A nanobody against an antibiotic biosynthesis monooxygenase

Let us begin with a methionine. Its flexible, oily side chain stood out from a helix in the middle of the binding site on our target, an antibiotic biosynthesis monooxygenase from a Deltaproteobacteria bacterium. The binder was a nanobody of 121 residues. The effect of each sequence change was inferred from predictions, so structures and outcomes alike were computed rather than measured.

The target's sequence was: MIRVIIERKVASAMELAFHQATKRARIGAIAMDGYLGGETLRDVENHHHYIIISTWKSLGHWHQWLDSEERQQLDMELLPCLEEPESFTVTELV

The starting nanobody was: EVQLVESGGGLVQPGGSLRLSCAASGSIEGIVQVAWYRQAPGKGRELVAGILSDGSTVYADSVKGRFTISRDNAKNTLYLQMNSLRPEDTAVYYCAFILADVETYDRYAYWGQGTLVTVSS

Structure prediction before any mutation:
Amino acid sequence: MIRVIIERKVASAMELAFHQATKRARIGAIAMDGYLGGETLRDVENHHHYIIISTWKSLGHWHQWLDSEERQQLDMELLPCLEEPESFTVTELV
Amino acid sequence: EVQLVESGGGLVQPGGSLRLSCAASGSIEGIVQVAWYRQAPGKGRELVAGILSDGSTVYADSVKGRFTISRDNAKNTLYLQMNSLRPEDTAVYYCAFILADVETYDRYAYWGQGTLVTVSS
């Protein structure tokens, strides 16, 4: 079981487009084999800074999601919404 | 170290056609997706068309049936054929190459400088 910590800094004019794209992508992730859950958090001191915790059975399941058609479309839709590239930190329970 | 240069923009009447080109130079290893975006004055940059890693294409609803995205891998060039142009297609058009790190799967992109398309009578 792994948890992927995802950070996104959303440009001020792009909040609506960002939420529309991520809503569609979340539905896609829930349907994927190996998806175990997710949380979307927002930084209380910077409302443009979002942290997603995405939980998967394995690294392989996470990579299958990244390669999926829906996730690739998310990449393309997110790119103009972000002030910088999104970051992933892949973690395991110790 | 990837440079993208768009060309083919210009002034065209409604109903006309333009073909945009985006030439990539430098190291382009790890490309997973390529896309065209546009930005009208006072608006955010929006996806117009893209090619996924398996070669399949996606289009914004507003351009379906009028625009065609294609890629020449031998020339590292991305194209956008724009037909039946409308005044609302007026924007600066940008290409983007999206790359993935093969070990971490981290995503990053290179952008061109943009080419202006103006559709007016």

Numbering ran sequentially along each chain, following no antibody scheme. In the starting model, the target's Met76 was surrounded by the binder's Gln33, Leu47, Leu52, Val58 and Ile98, with the target's Gln72, Asp75 and Leu79 engaged close by. The framework and all three binding loops, CDR1 to CDR3, took part. Each mutant was made from the best design so far, the incumbent, and compared with it.

1. With serine 53 to glutamate, the binder's affinity was estimated to be lower than the incumbent's. In CDR2, Ser53 had hydrogen-bonded to the target's Gln72 through both backbone and side chain. The mutant could not be placed reliably, but glutamate was plausibly too long to preserve that close arrangement.

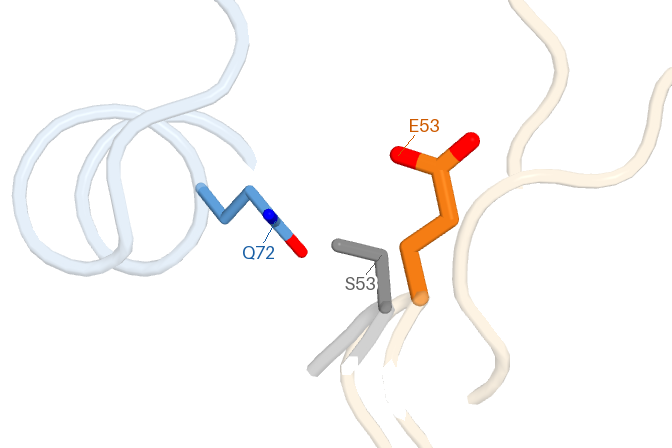
Serine 53 to glutamate beside the target's Gln72, with the old side chain gray, the new one orange and target residues blue. In every panel, a dashed line is a polar contact in that particular model; the description keeps to bonds found in a majority of the models.

2. One would have expected the mutant combining valine 32 to glycine and glycine 50 to serine to bind more weakly than the incumbent. Val32 in CDR1 had grazed the target's Gln72, and Gly50 in CDR2 its Met76. No dependable structure emerged. A loosened CDR1 or a hydroxyl crowding the methionine could each have been responsible.

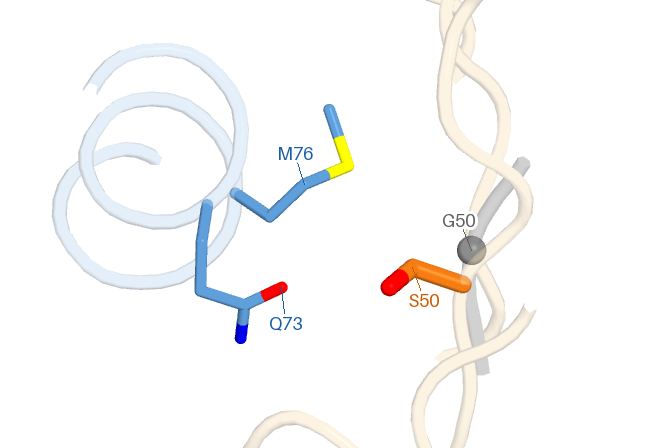
Glycine 50 to serine, with the target's Gln73 and Met76.

3. When leucine 52 to phenylalanine was made, binding was likely to be far poorer. Leu52 in CDR2 had rested against Glu69, Gln72 and Met76, along one face of the target helix. The mutant's position was uncertain, so we could only infer that a broad, rigid ring suited this space less well than leucine.

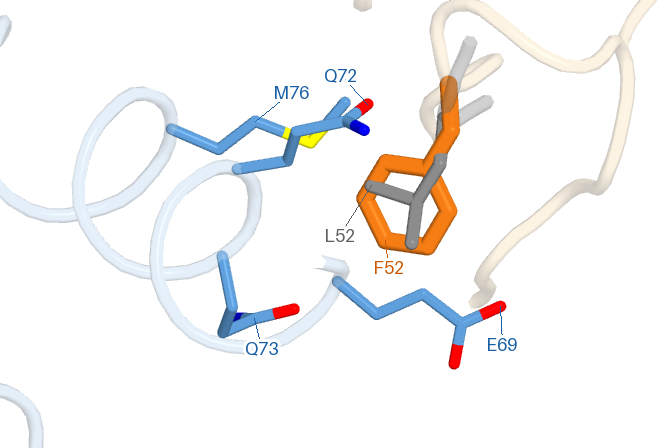
Leucine 52 to phenylalanine, with the target's Glu69, Gln72, Gln73 and Met76.

4. Alanine 35 to aspartate was predicted to render the binder far less potent at binding the target. This small CDR1 residue had lain just within reach of the target's Met76. There was no trustworthy model of the mutant, but burying a charge beside a nonpolar side chain is usually costly, because the charge loses water and finds no partner.

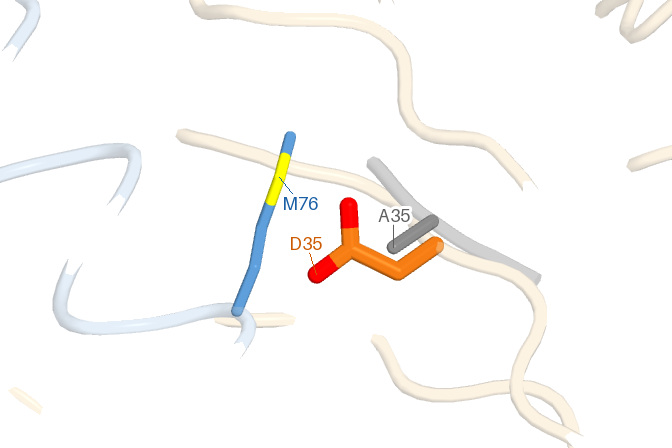
Alanine 35 to aspartate, near the target's Met76.

5. The thing to know about valine 32 to isoleucine was that it strengthened the modelled interaction. Valine had only brushed the target's Gln72, whereas isoleucine brushed Asp75 too. Its extra carbon may have filled a little space while keeping valine's branched shape, though such light contacts offered only a partial explanation. This mutant became the incumbent.

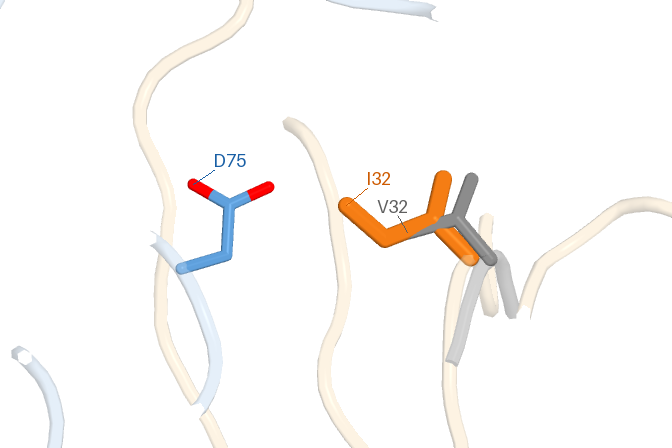
Valine 32 to isoleucine, beside the target's Asp75.

6. For tyrosine 105 to methionine, estimated affinity fell below that of the new incumbent. In CDR3, the tyrosine had spread across the target's His63, Leu66 and Phe88, while methionine reached only Leu66. A hydrophobic chain was apparently not enough for a patch that could accommodate a broad ring.

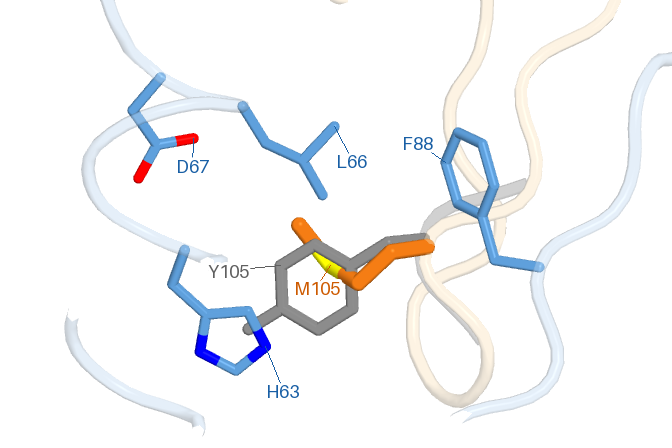
Tyrosine 105 to methionine, with the target's His63, Leu66, Asp67 and Phe88.

7. We would have expected the valine 58 to glycine mutant to bind far more weakly. Val58 in CDR2 had leaned on the target's Met76. With glycine there, the nanobody settled in a different orientation, and position 58 merely skimmed the target's Leu79. Losing part of the enclosure around the methionine, or loosening the backbone, may have undone the original fit.

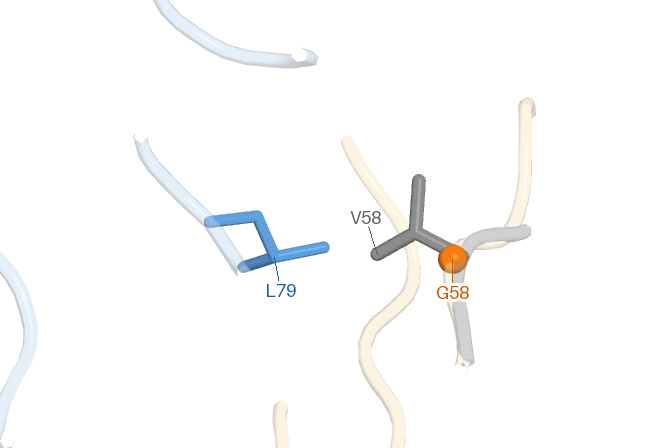
Valine 58 to glycine near the target's Leu79, with the old binder laid onto the new pose.

8. With leucine 52 to tyrosine, binding was likely to be poorer. The tyrosine kept the target's Gln72 and Met76 but exchanged Glu69 for Gln73. Elsewhere, the binder's Trp111 gained the target's Pro80, while its Val58 came away from Met76. As with phenylalanine, a ring here seemed too bulky to fit without disturbing its neighbours.

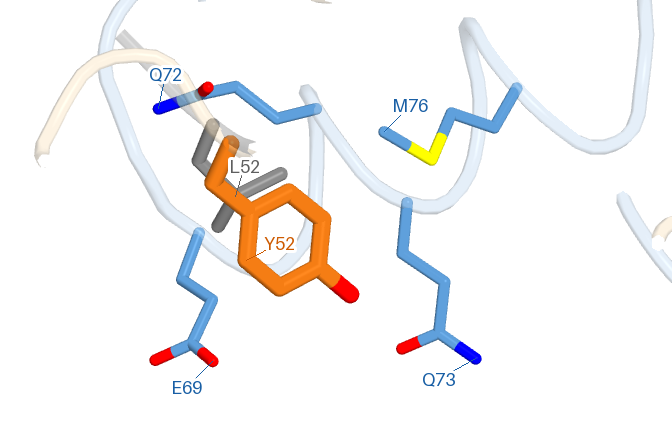
Leucine 52 to tyrosine, with the target's Glu69, Gln72, Gln73 and Met76.

9. Aspartate 106 to histidine was predicted to leave the binder about equally potent at binding. Both versions of this CDR3 residue touched the target's Ser87 and hydrogen-bonded to the backbone of its Phe88. Histidine added packing against Phe88, to no evident benefit. The negative charge seemed dispensable, but the incumbent kept its aspartate.

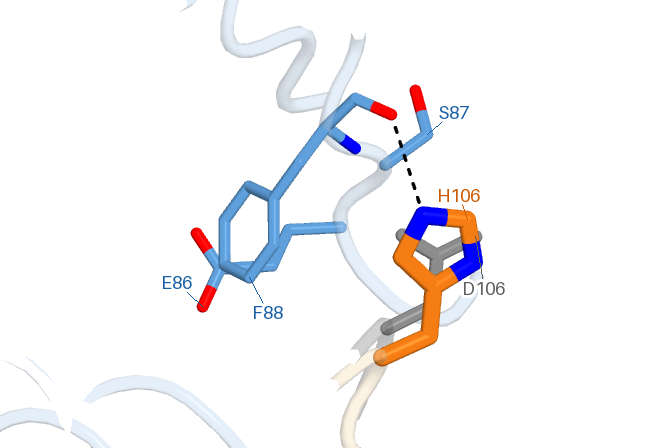
Aspartate 106 to histidine, with the target's Glu86, Ser87 and Phe88.

10. The thing to know about isoleucine 98 to proline with tyrosine 105 to glycine was that the pair greatly weakened the predicted interaction. Ile98 had covered the target's Met76 and Leu79, and Tyr105 its His63, Leu66 and Phe88. No convincing complex resulted. Both replacements removed nonpolar bulk and could have reshaped CDR3, so their effects could not be separated.

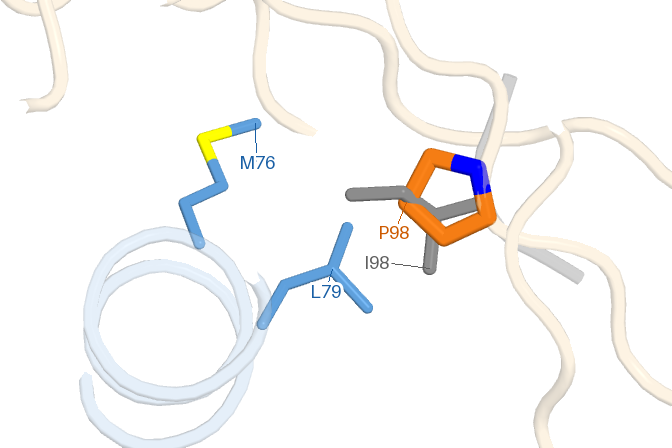
Isoleucine 98 to proline, with the target's Met76 and Leu79.

11. The affinity of the mutant carrying tyrosine 105 to glutamine and arginine 107 to phenylalanine was estimated to be far lower than the incumbent's. Arg107 had formed a salt bridge with the target's Asp75 and a hydrogen bond to its Leu66 backbone. Phenylalanine could supply neither, and the ring at 105 was gone too. With no reliable structure, neither replacement could be singled out.

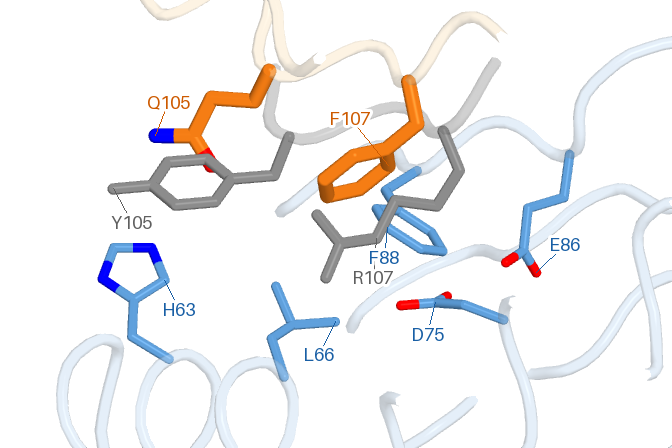
Tyrosine 105 to glutamine and arginine 107 to phenylalanine, laid onto the earlier pose beside the target's His63, Leu66, Asp75, Glu86 and Phe88.

12. One would have expected the arginine 107 to lysine mutant to bind about as tightly as the incumbent. Lysine kept the salt bridge to the target's Asp75 but dropped the bond to Leu66. The binder's Ser56 gained a hydrogen bond to Glu69, while its Gln33 lost one to Asp75, and its Val58 and Ile98 slipped off Met76. These shifts apparently balanced out, and arginine stayed.

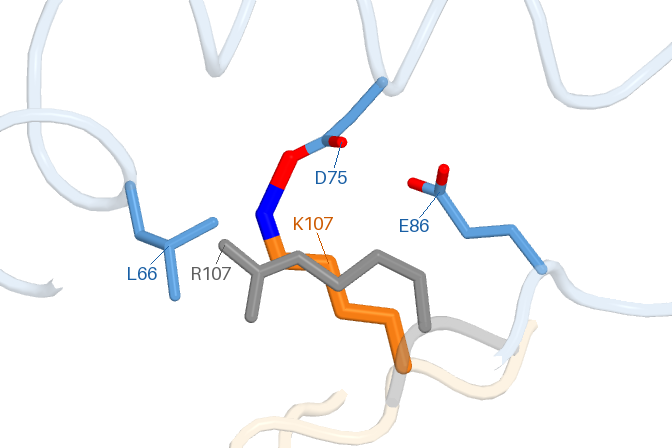
Arginine 107 to lysine, with the target's Leu66, Asp75 and Glu86.

13. When leucine 52 to phenylalanine and arginine 107 to phenylalanine were made together, binding was likely to be far poorer. The pair gave up leucine's fit along the target helix and arginine's bridge to Asp75, and the complex was too uncertain to inspect. Phe52 had already fared very badly alone, so this told us little about Phe107.

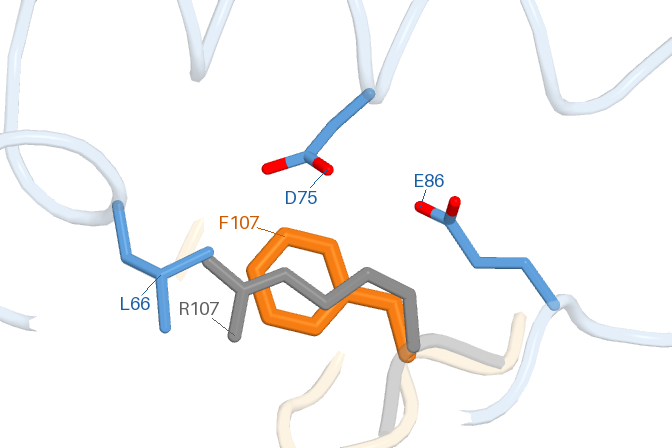
Arginine 107 to phenylalanine, laid onto the earlier pose beside the target's Leu66, Asp75 and Glu86.

14. Alanine 100 to arginine was predicted to render the binder more potent at binding. The alanine in CDR3 had made no lasting contact, whereas arginine reached the target's Asp67 and formed a salt bridge, the probable source of the gain. The binder's Arg107 now touched Phe88 and approached the target's similarly charged Arg71. Meanwhile, the binder's Val58 left Met76, and its Asp106 lost the bond to Phe88. Arg100 joined Ile32 in the incumbent.

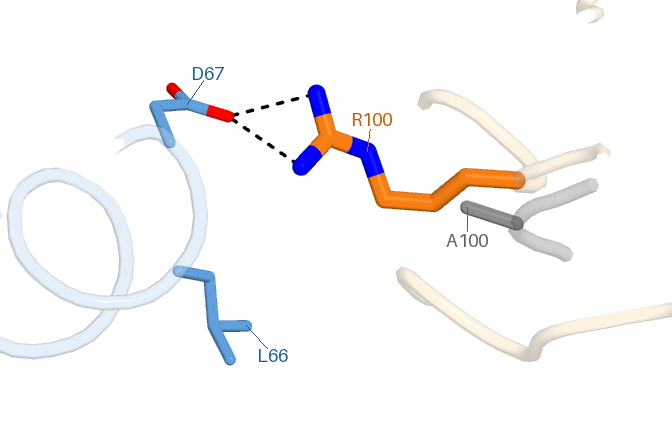
Alanine 100 to arginine, with the target's Leu66 and Asp67.

15. The point about arginine 107 to isoleucine was that it left the computed binding about where it had been. Isoleucine lay against the target's Asp75, giving up the salt bridge and the Phe88 contact but removing a positive charge near its Arg71. The binder's Arg100 then approached Arg71 and lost its own bridge to Asp67. The contacts did not readily explain such tolerance, and the incumbent stood.

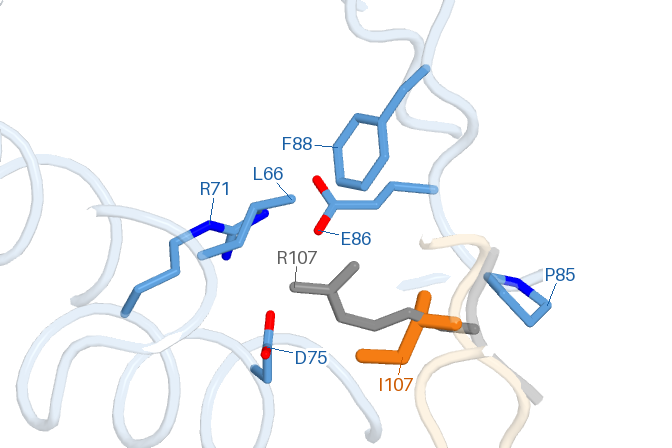
Arginine 107 to isoleucine, with target residues including Leu66, Arg71, Asp75 and Phe88.

16. The affinity of the alanine 109 to leucine mutant was estimated to be lower than the incumbent's. Either residue at this CDR3 position touched the target's Leu79. With leucine, however, the framework's Tyr37 and Trp111 lost Leu79, and its Arg45 lost Pro80. The larger side chain seemed to prop the framework away from the target.

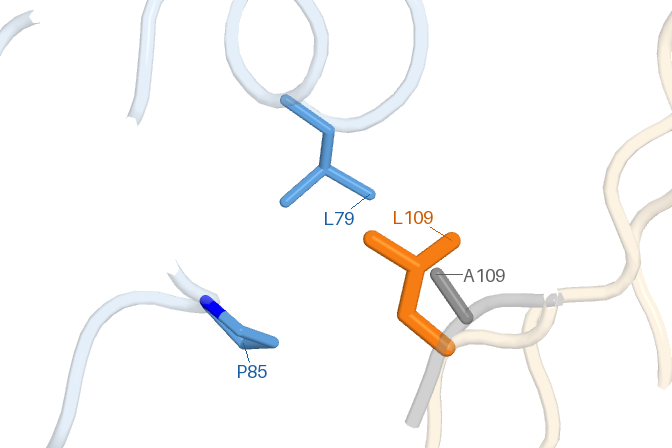
Alanine 109 to leucine, with the target's Leu79 and Pro85.

17. We would have expected the tyrosine 105 to threonine mutant to bind more weakly. In this incumbent, the tyrosine had rested on the target's His63 and Leu66, but threonine made no consistent contact. The binder's Arg107 also lost Phe88, although its Ser56 gained a hydrogen bond to Glu69. Like methionine, threonine presumably could not cover the surface that the ring had.

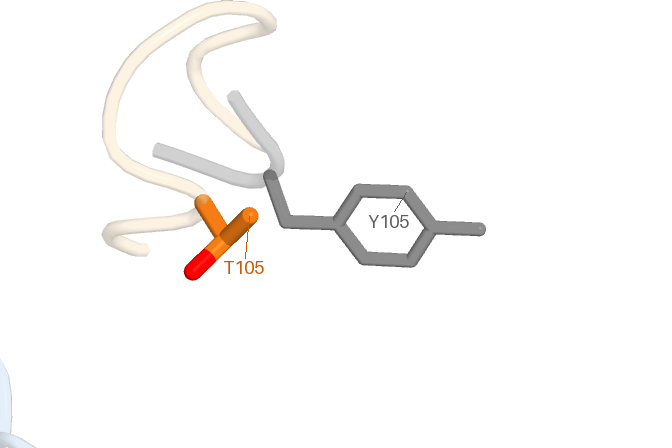
Tyrosine 105 to threonine, with the old binder laid onto the new pose and no target residue close enough to draw.

18. When glutamine 33 to alanine and aspartate 54 to tyrosine were made together, binding was likely to be far better. Asp54 in CDR2 had held a negative charge near the target's Glu69. Tyrosine instead lay against Asp67, Glu69 and Gln72 and hydrogen-bonded to the Asp67 backbone. In CDR1, Ala33 kept the target's Met76 but surrendered Gln72 and Asp75, against which the neighbouring Ile32 now settled. The binder's Ser56 bonded to Glu69, while its Arg45 lost Pro80 and its Arg107 lost Phe88. Relieved repulsion, new packing and room for Ile32 may all have helped, but neither replacement was tested alone. Both were kept.

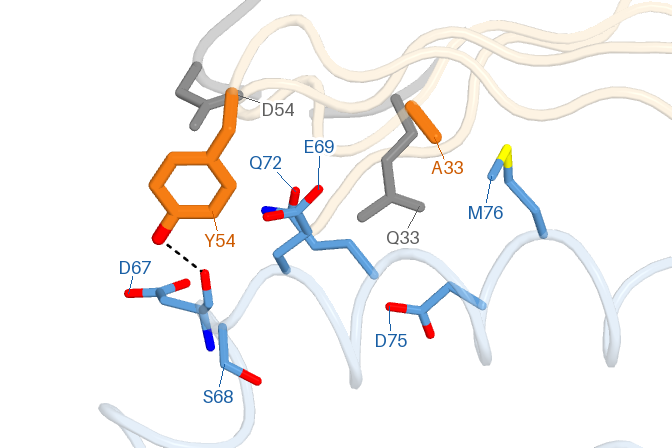
Glutamine 33 to alanine and aspartate 54 to tyrosine, with the target's Asp67, Ser68, Glu69, Gln72, Asp75 and Met76.

That mutant was the best overall, carrying valine 32 to isoleucine, glutamine 33 to alanine, aspartate 54 to tyrosine and alanine 100 to arginine. It was predicted to bind far better than the starting nanobody, through a confidently modelled interface.

Its sequence was: EVQLVESGGGLVQPGGSLRLSCAASGSIEGIIAVAWYRQAPGKGRELVAGILSYGSTVYADSVKGRFTISRDNAKNTLYLQMNSLRPEDTAVYYCAFILRDVETYDRYAYWGQGTLVTVSS

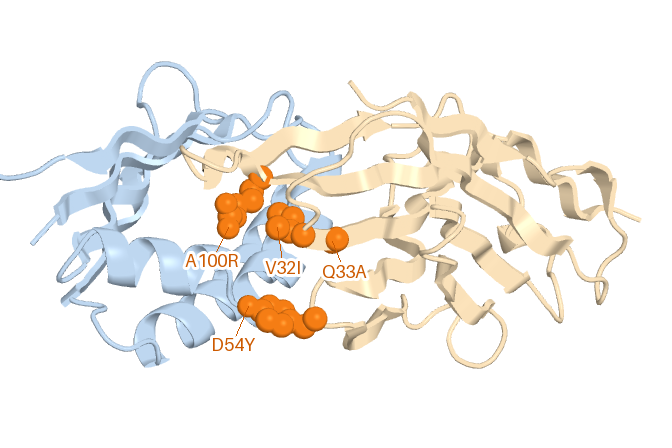
The whole final complex, with the target pale blue, the binder pale orange and the side chains that differ from the start as orange spheres.

So what did this target want from a binder? The predictions favored a snug, nonpolar surround for its Met76 and Leu79, supplied by the binder's Ala33, Tyr37, Leu47, Leu52, Val58, Ile98, Ala109 and Trp111. Beside that core, they favored isoleucine at 32, a small hydrogen-bonding serine at 53 for the target's Gln72, and a tyrosine ring at 105 over its His63 and Leu66.

Facing the target's acidic Asp67 and Glu69, the predictions favored arginine at 100 and tyrosine in place of aspartate at 54, the latter seen only together with alanine at 33. Other positions were more forgiving, with histidine tolerated at 106 and lysine or isoleucine at 107. The things to avoid were acidic side chains at 35 or 53, aromatic rings at 52, extra bulk at 109, and the loss of the side chain at 58 or the ring at 105.